Mutations in a nanobody designed against an archaeal Rieske domain-containing protein

The binder covered a surface of the target, an archaeal Rieske domain-containing protein, made up of strands, loops and one helical position. Exposed phenylalanine, tryptophan, leucine and proline side chains lay there among several acidic residues. The binder was a 122-residue nanobody, numbered here sequentially rather than by an antibody scheme. All structures and outcomes were computed predictions, and none was tested experimentally.

Target sequence: MPRLAKVAAVEEISPGEMKSFEIDGRQILVANVEGKYYAMDALCSHDFWDLSEGTLEGNKVVCPGHAAVWNLETGTAEFDEELKPLTTYKIFVREGFVYLELD

Starting binder sequence: QVQLQESGGGSVQPGGSLTLSCAASGYIDSKSFMGWFRQAPGKENEGVAAIKVGNGVTTYADSVKGRFTISRDNAKDTVYLRMNSLKPEDTAIYYCASIGYDRRLGRPYRYWGQGTQVTVSS

A model of the two together, with the target as the first chain:
């Protein structure tokens, strides 16, 4: 049975915004893209930059420290070399709150 | 501005253990991470482990998971890297780093220590 973690009220993450949260010992980026929520590991696998401090462009996040562009749906990056994919998480809205499914 | 001082490097046989320390001075933002990077001869710098200052959340490179532990002593502004089950491929200069984002200037920052050598020889 998956565990559910309450992340935030929907009002805390407006469309076009992203924030990072500590959830179950993990730092997780949560983004609101035109009303759809995405969740992914917050730290770049390459250099440990906090991606939530970067730029949200559509369903992609531009790393604040280098040119890598991370896809929120797949956890994969566009970069000059292959980067290890980040974990993405199932996320949904229930009764005005954003929830994240954990293992 | 943050100044970082590493210590604890040295030589050890395969399977041995070392603990690195990194003392930080200056302002440390609770949203920043402190961490360890390493550079082996002829290789690129790679991230080893990081810990978030404000909440203690940790991240590890796959190559060290289960063998290395990063921790932080808030009272002393010191970050530790406990390295167990060391292998020859862990031989490198280990650098402490402070990693963050300056919201006022809108830019990332990273401060480095001077490095400490770890040698694992068979």
């Amino acid at each position: 049975m998956p565990r559910l973690a309450k992340v935030a009220a929907v009002e805390e993450i407006s469309p076009g915004e992203m924030k990072s949260f500590e959830i179950d010992g993990r730092q997780i980026l949560v983004a609101n893209v035109e009303g759809k929520y995405y969740a992914m590991d917050a730290l770049c696998s390459h250099d440990f930059w906090d991606l939530s401090e970067g730029t949200l462009e559509g369903n992609k996040v531009v790393c604040p420290g280098h040119a890598a562009v991370w896809n929120l749906e797949t956890g994969t990056a566009e970069f000059d070399e292959e980067l290890k994919p980040l974990t993405t998480y199932k996320i949904f809205v229930r009764e005005g709150f954003v929830y994240l499914e954990l293992d | 501005q943050v100044q970082l001082q590493e210590s604890g490097g040295g030589s050890v046989q395969p399977g041995g253990s070392l603990t690195l320390s990194c003392a930080a001075s200056g302002y440390i933002d609770s949203k920043s991470f402190m961490g360890w990077f390493r550079q082996a001869p002829g290789k690129e710098n790679e991230g080893v482990a990081a810990i978030k200052v404000g909440n203690g959340v940790t991240t590890y490179a796959d190559s060290v998971k289960g063998r290395f532990t990063i921790s932080r002593d808030n009272a002393k502004d010191t970050v530790y890297l406990r390295m167990n089950s060391l292998k020859p491929e862990d031989t490198a200069i280990y650098y402490c780093a402070s990693i963050g984002y300056d919201r006022r200037l809108g830019r990332p920052y990273r401060y480095w220590g001077q490095g400490t050598q770890v040698t694992v020889s068979s």

In the starting model, the binder's CDR2 loop lay against target E22, G25, R26 and Q27. Its CDR3 loop covered target D47, W49, E53, P64 and G65, while binder F33, F37, A50 and T59 met target L43, D47 and F48. Each design was made from, and compared with, the best design so far.

The first design combined V57Q in CDR2 with G100T and Y101G in CDR3, and in the model it appeared far worse at binding the target. Binder V57 had rested against target E22, G25, R26 and Q27, G100 had grazed target W49, and Y101 had lain against target E53 and P64. The variant could not be placed reliably, so its contacts were unknown. Losing the ring at 101 was one possible cause among three. The mutations were discarded.

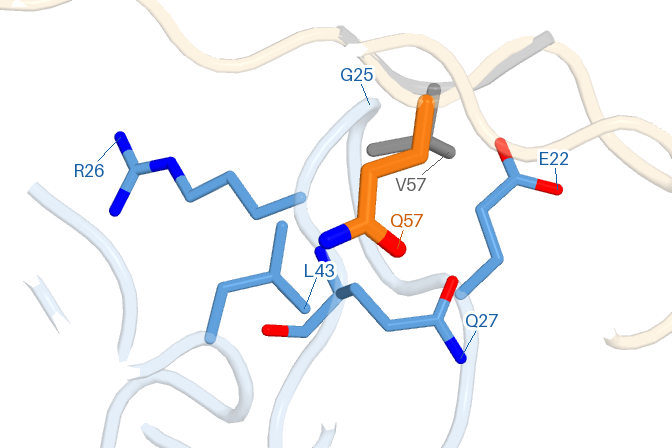
V57Q near target E22, G25, R26, Q27 and L43, with the variant overlaid on the earlier pose, the old side chain gray, the new one orange and target residues blue. Here and below, any dashes link polar atoms that lie close in one sampled model; the description keeps to bonds found in a majority of the models.

K52F in CDR2, with R103M and P108N in CDR3, was predicted to make the binder stick far less tightly. Binder K52 had touched target Q27, R103 had formed a salt bridge with target E53, and P108 had sat against target W49, P64 and G65. No dependable binding arrangement emerged. The design removed two positive charges facing an acidic surface, along with a rigid proline, and any of these losses may have mattered. It was not kept.

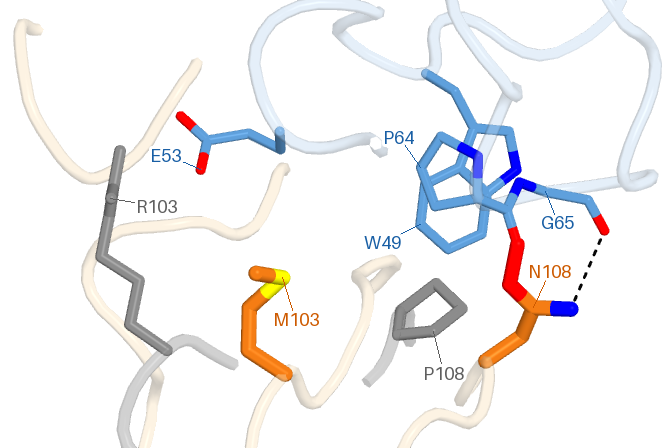
P108N and R103M with target W49, E53, P64 and G65.

With N55S, Y101S and P108M, the modelled grip on the target was looser than before. In CDR2, binder N55 had touched target E22 and hydrogen bonded to target Q27. The other two mutations replaced the rings that flanked target P64. The position of this variant was uncertain, and the three effects could not be separated. The starting design remained the best so far.

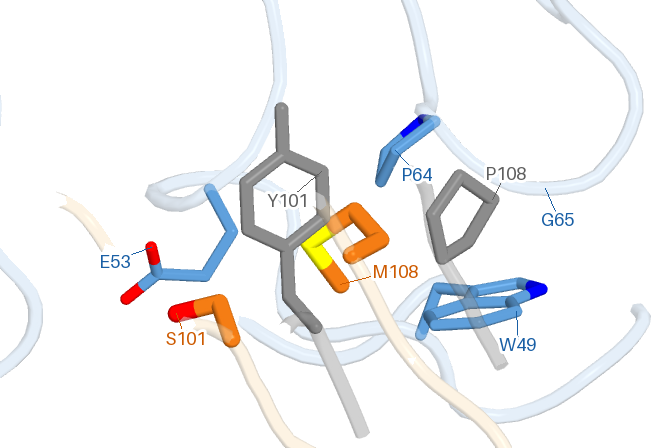
P108M and Y101S with target W49, E53, P64 and G65.

With F33Y in CDR1, the binder was expected to bind more avidly. The phenylalanine had contacted target L43. Tyrosine kept that contact, reached target D50 and formed a hydrogen bond with it, although binder T59 eased away from target L43. The added hydroxyl probably suited a site where a nonpolar side chain lay beside a carboxylate. This became the best design so far, and F33Y was carried forward.

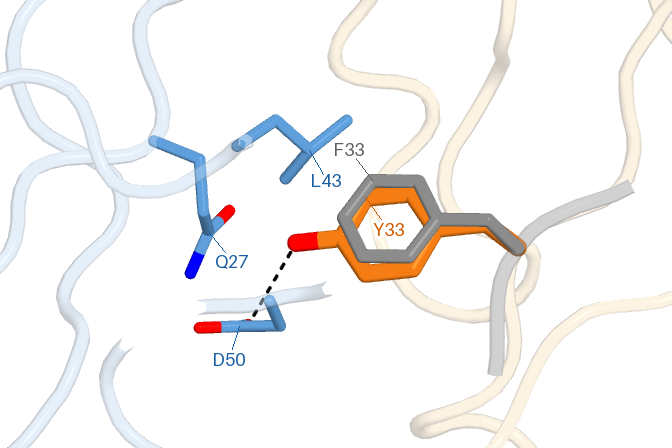
F33Y with target Q27, L43 and D50.

For R110T in CDR3, the computed verdict was a greatly impaired binder. The arginine had hydrogen bonded to the backbone of target D47 and lain against target W49. With threonine, the model found no convincing placement. This single mutation suggested that the site needed the reach or positive charge of arginine, which suits both an acidic loop and an aromatic ring. R110 was retained.

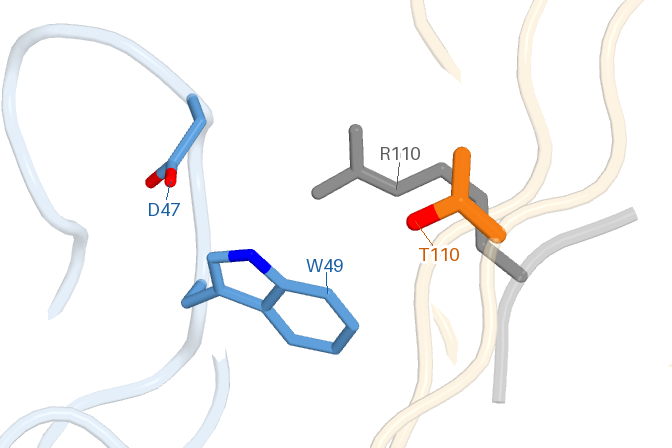
R110T with target D47 and W49.

Y101R, Y109H and R110H, all in CDR3, appeared in the model to leave the binder far worse at binding. Binder Y109 had made only marginal contact with target W49, whereas Y101 had covered target E53 and P64 and R110 had held target D47 and W49. The new contacts could not be established. Losing R110 might have sufficed, given the preceding result, but it was not isolated here. The design was dropped.

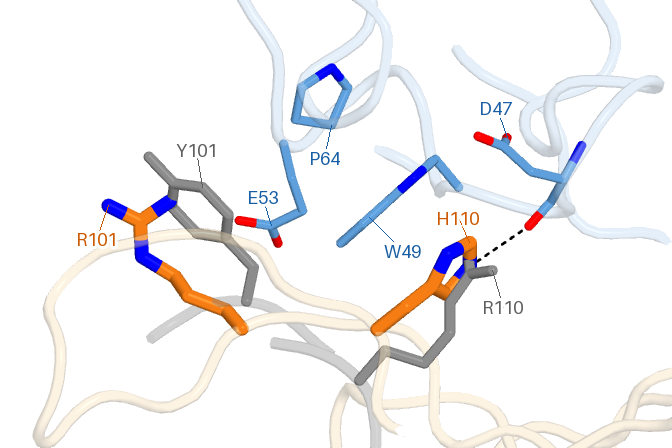
R110H and Y101R with target D47, W49, E53 and P64.

Y33F, G100L and R103A together were predicted to make the binder stick much less tightly. The reversion removed the hydroxyl that bonded to target D50, and alanine removed the charge that paired with target E53. Leucine added bulk where glycine had just brushed target W49. The complex was too uncertain to show which mattered most, and none was carried forward.

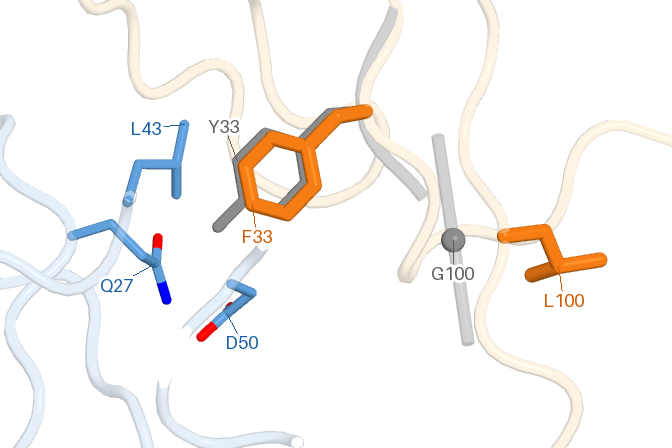
Y33F and G100L, overlaid on the earlier pose, with target Q27, L43 and D50.

The CDR2 variant K52R, V57P and T59M had a far looser predicted grip. Binder K52 and V57 had both met target Q27, with V57 also touching target E22, G25 and R26, while T59 lay at the fringe of target L43 and F48. No reliable arrangement was obtained. Proline restricts the backbone and may have distorted the loop, though the two longer side chains could also have contributed. The design was set aside.

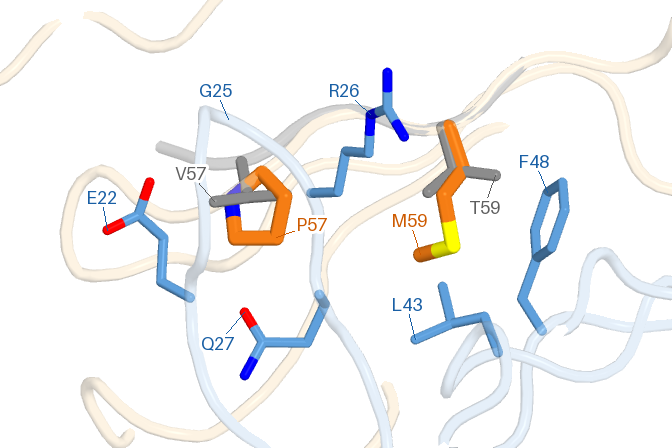
V57P and T59M, overlaid on the earlier pose, with target E22, G25, R26, Q27, L43 and F48.

With Y33L, V57I and Y101F, the binder was expected to bind far less avidly. All three replacements were nonpolar. Leucine could not reproduce the hydrogen bond to target D50, isoleucine enlarged the side chain beside target Q27, and phenylalanine removed a hydroxyl from the ring facing target E53 and P64. The model could not settle on a placement, so no one mutation could be blamed. The best design so far was unchanged.

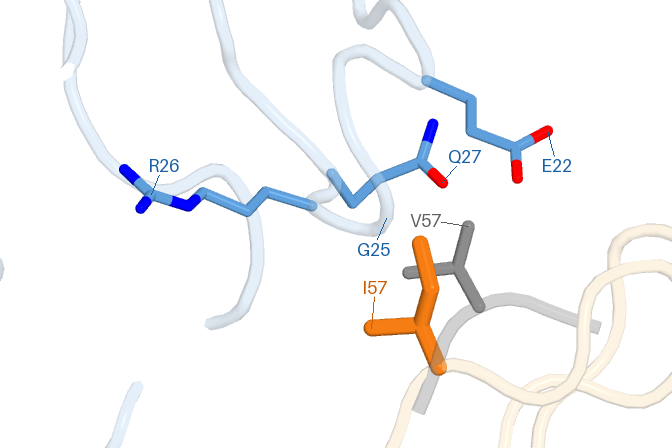
V57I with target E22, G25, R26 and Q27.

R103K was judged a roughly equivalent binder in the prediction. The salt bridge from arginine to target E53 gave way to a faint contact from lysine. That particular bridge therefore seemed dispensable, at least while the position stayed positively charged. The mutation was not adopted.

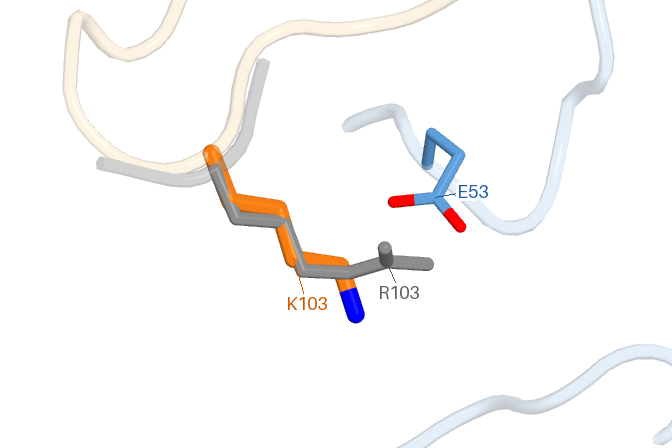
R103K with target E53.

In the model, G100V appeared to make the binder worse at binding. Glycine had skimmed target W49, but valine made no consistent target contact. Binder K31 gained a salt bridge with target E53 as R103 lost its own, and binder T59 regained target L43. Binder Y101 lost target P64, and V57 lost target G25. These scattered shifts suggested that a branched side chain disturbed the shape of CDR3. Glycine was retained.

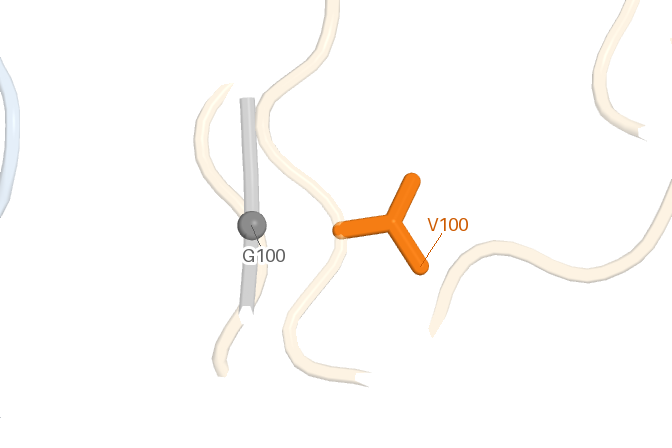
G100V, with no target residue near enough to be drawn.

Y101F alone was predicted to make the binder stick more tightly. Phenylalanine lay against target E53 and P64 just as tyrosine had, so the contacts did not explain the gain. The tyrosine had shown no hydrogen bond to the target, and its hydroxyl may have been unnecessary. The earlier decline with Y33L, V57I and Y101F thus probably involved the other two mutations. This became the best design so far, carrying F33Y and Y101F.

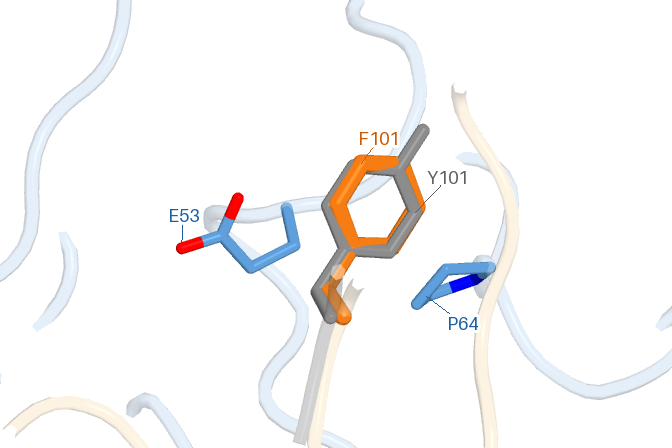
Y101F with target E53 and P64.

The variant with Y33N, F101Y and R110F had a much weaker modelled grip. It removed the ring that met target L43 and D50, restored the hydroxyl near target E53 and P64, and replaced the arginine at target D47 and W49 with an uncharged ring. Its placement was unreliable. Each mutation went against an earlier single-mutation result, so all three may have contributed. The design was discarded.

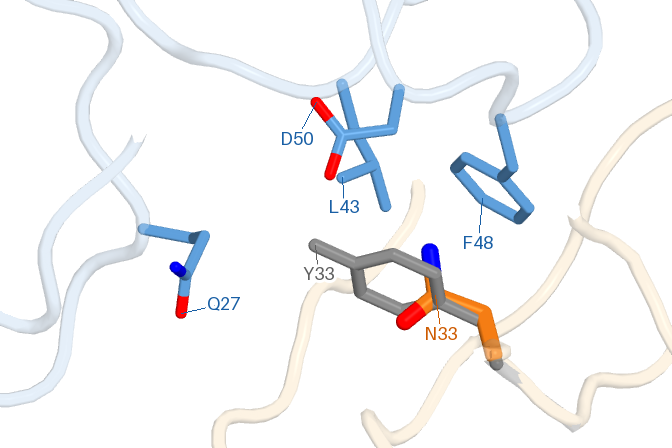
Y33N, overlaid on the earlier pose, with target Q27, L43, F48 and D50.

With V57L, the binder was expected to bind far less avidly. Leucine touched the same target residues as valine, namely E22, G25, R26 and Q27, but the hydrogen bond from binder Y33 to target D50 disappeared. The contacts gave little explanation for so large a decline. One inference was that the site had little room for a larger side chain. Valine stayed in place.

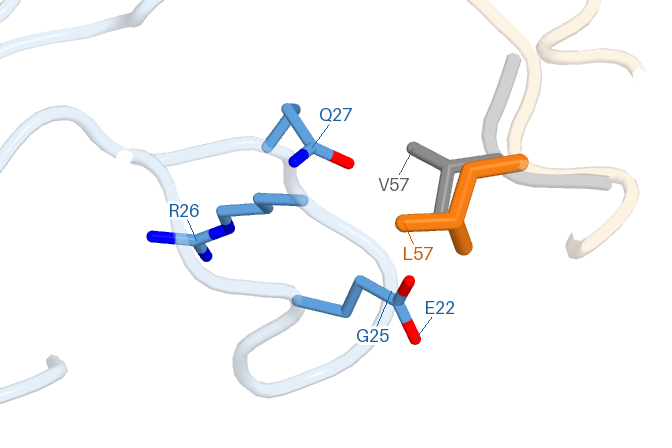
V57L with target E22, G25, R26 and Q27.

For A50G in CDR2, the predicted result was a severely impaired binder. The alanine methyl group had rested against target F48, and without it the binder could not be positioned with any certainty. Glycine may have left a gap beside the target's ring or made the binder's backbone too flexible. The mutation was rejected.

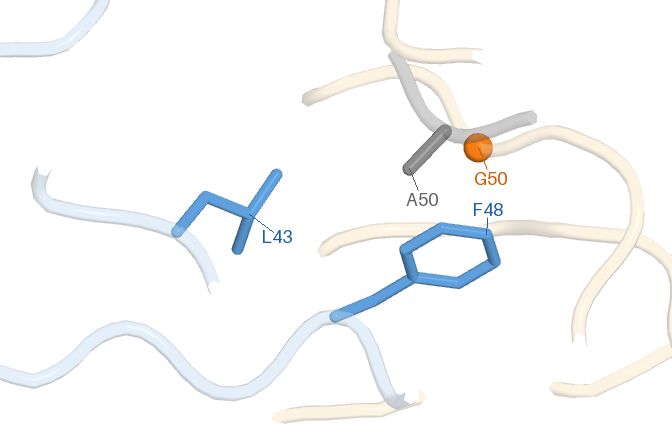
A50G with target L43 and F48.

In the model, T59Y left the binder about as good at binding as before. Threonine had contacted target F48, whereas tyrosine lay against target L43 and hydrogen bonded to the backbone of target Q27. Binder Y33 meanwhile lost its hydrogen bond to target D50, so gains and losses may have cancelled. This also suggested that losing that bond had not by itself explained the V57L result. T59 was kept.

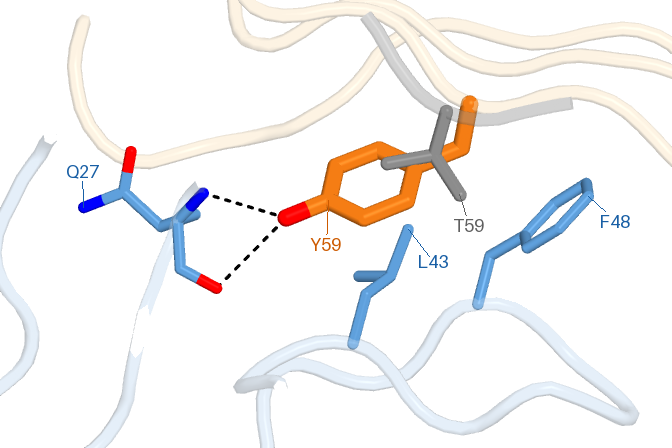
T59Y with target Q27, L43 and F48.

R110S was predicted to make the binder stick far less tightly. Arginine had lain against target D47 and W49 and bonded to the D47 backbone. Serine kept only a glancing contact with W49, and the bond from binder Y33 to target D50 was lost as well. As with threonine, a short polar side chain apparently could not span the site. The mutation was not retained.

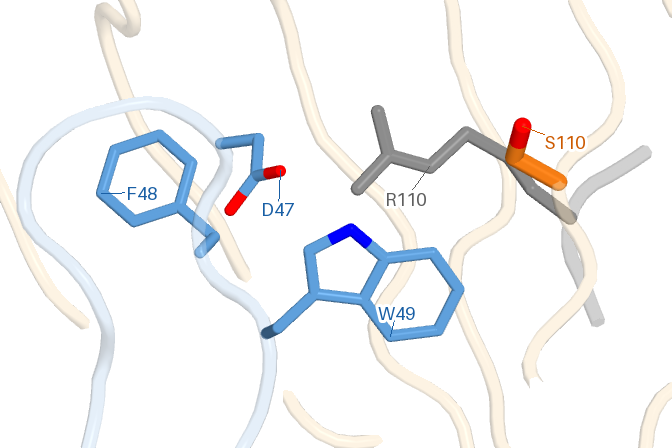
R110S with target D47, F48 and W49.

With V57S and T58Y in CDR2 and I99M in CDR3, the computed grip was tighter than before. Serine kept contact with target E22, R26 and Q27 and added a hydrogen bond to Q27. At position 58, where threonine had only grazed target G25, tyrosine lay against G25 and R26, and its backbone hydrogen bonded to that of G25. Methionine only brushed target F48 and W49, where isoleucine had sat firmly against W49. Elsewhere, binder N55 gained contact with target E22, and binder D62 lost a salt bridge with target K84. A closer fit of CDR2 was a plausible reason, but no mutation could be credited individually. All three were carried forward in the new best design so far.

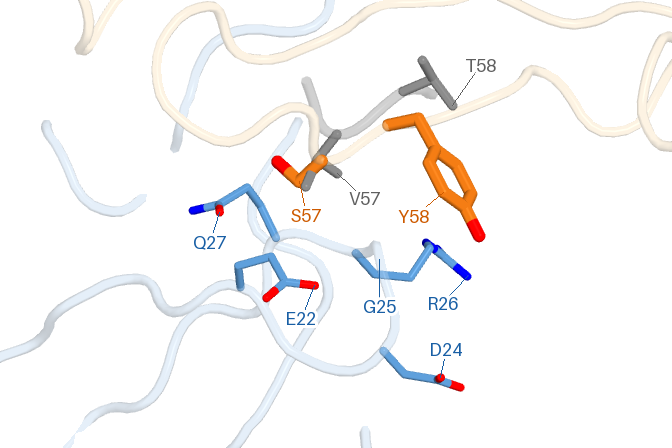
V57S and T58Y with target E22, D24, G25, R26 and Q27.

With S57H, M99E and R110Q, the binder was expected to bind much less avidly. Histidine replaced the small side chain bonded to target Q27, glutamate put a negative charge near target F48 and W49, and glutamine removed the positive charge beside target D47. No trustworthy complex was obtained. Crowding and unfavorable charge were both possible causes, and the design was dropped.

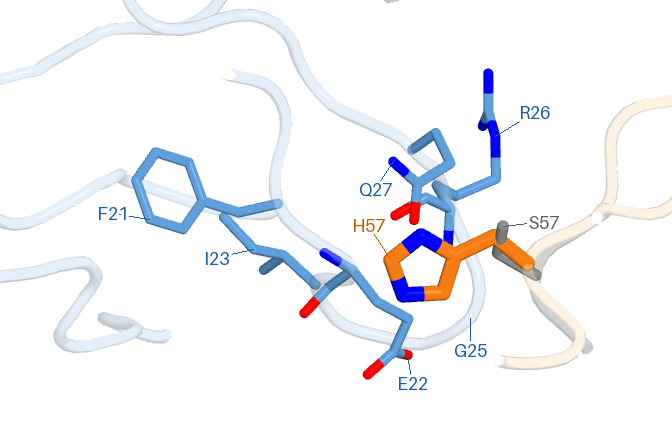
S57H, overlaid on the earlier pose, with target E22, G25, R26 and Q27.

The best design overall carried F33Y, V57S, T58Y, I99M and Y101F. It was predicted to bind far better than the starting design, and its interface was modelled with confidence.

Final binder sequence: QVQLQESGGGSVQPGGSLTLSCAASGYIDSKSYMGWFRQAPGKENEGVAAIKVGNGSYTYADSVKGRFTISRDNAKDTVYLRMNSLKPEDTAIYYCASMGFDRRLGRPYRYWGQGTQVTVSS

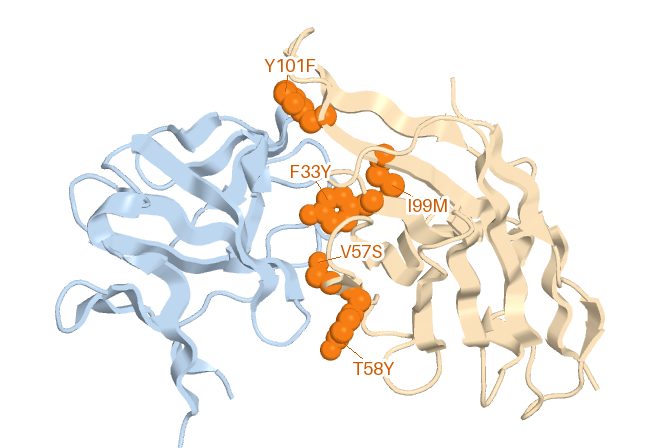
The final complex, with the target pale blue, the binder pale orange and the side chains that differ from the start shown as orange spheres.

The predictions favored a binder that enclosed target D47, F48 and W49 with arginine at 110, alanine at 50, phenylalanine at 37 and proline at 108. Single mutations supported the first two, whereas F37 was never varied and P108 was changed only in combinations. They also favored tyrosine at 33, whose hydroxyl reached target D50, and phenylalanine at 101 against target E53 and P64. Arginine and lysine served about equally at 103. Beside target G25, R26 and Q27, the preferred combination had a small polar residue at 57 and tyrosine at 58, while position 59 tolerated threonine or tyrosine.

The changes to avoid, according to the predictions, were replacing R110, removing the methyl group of A50, adding a bulky side chain at 100 and making position 57 larger than valine. Two like-charge pairs remained unexplored in the final model, binder E44 near target E81 and binder K65 near target R26.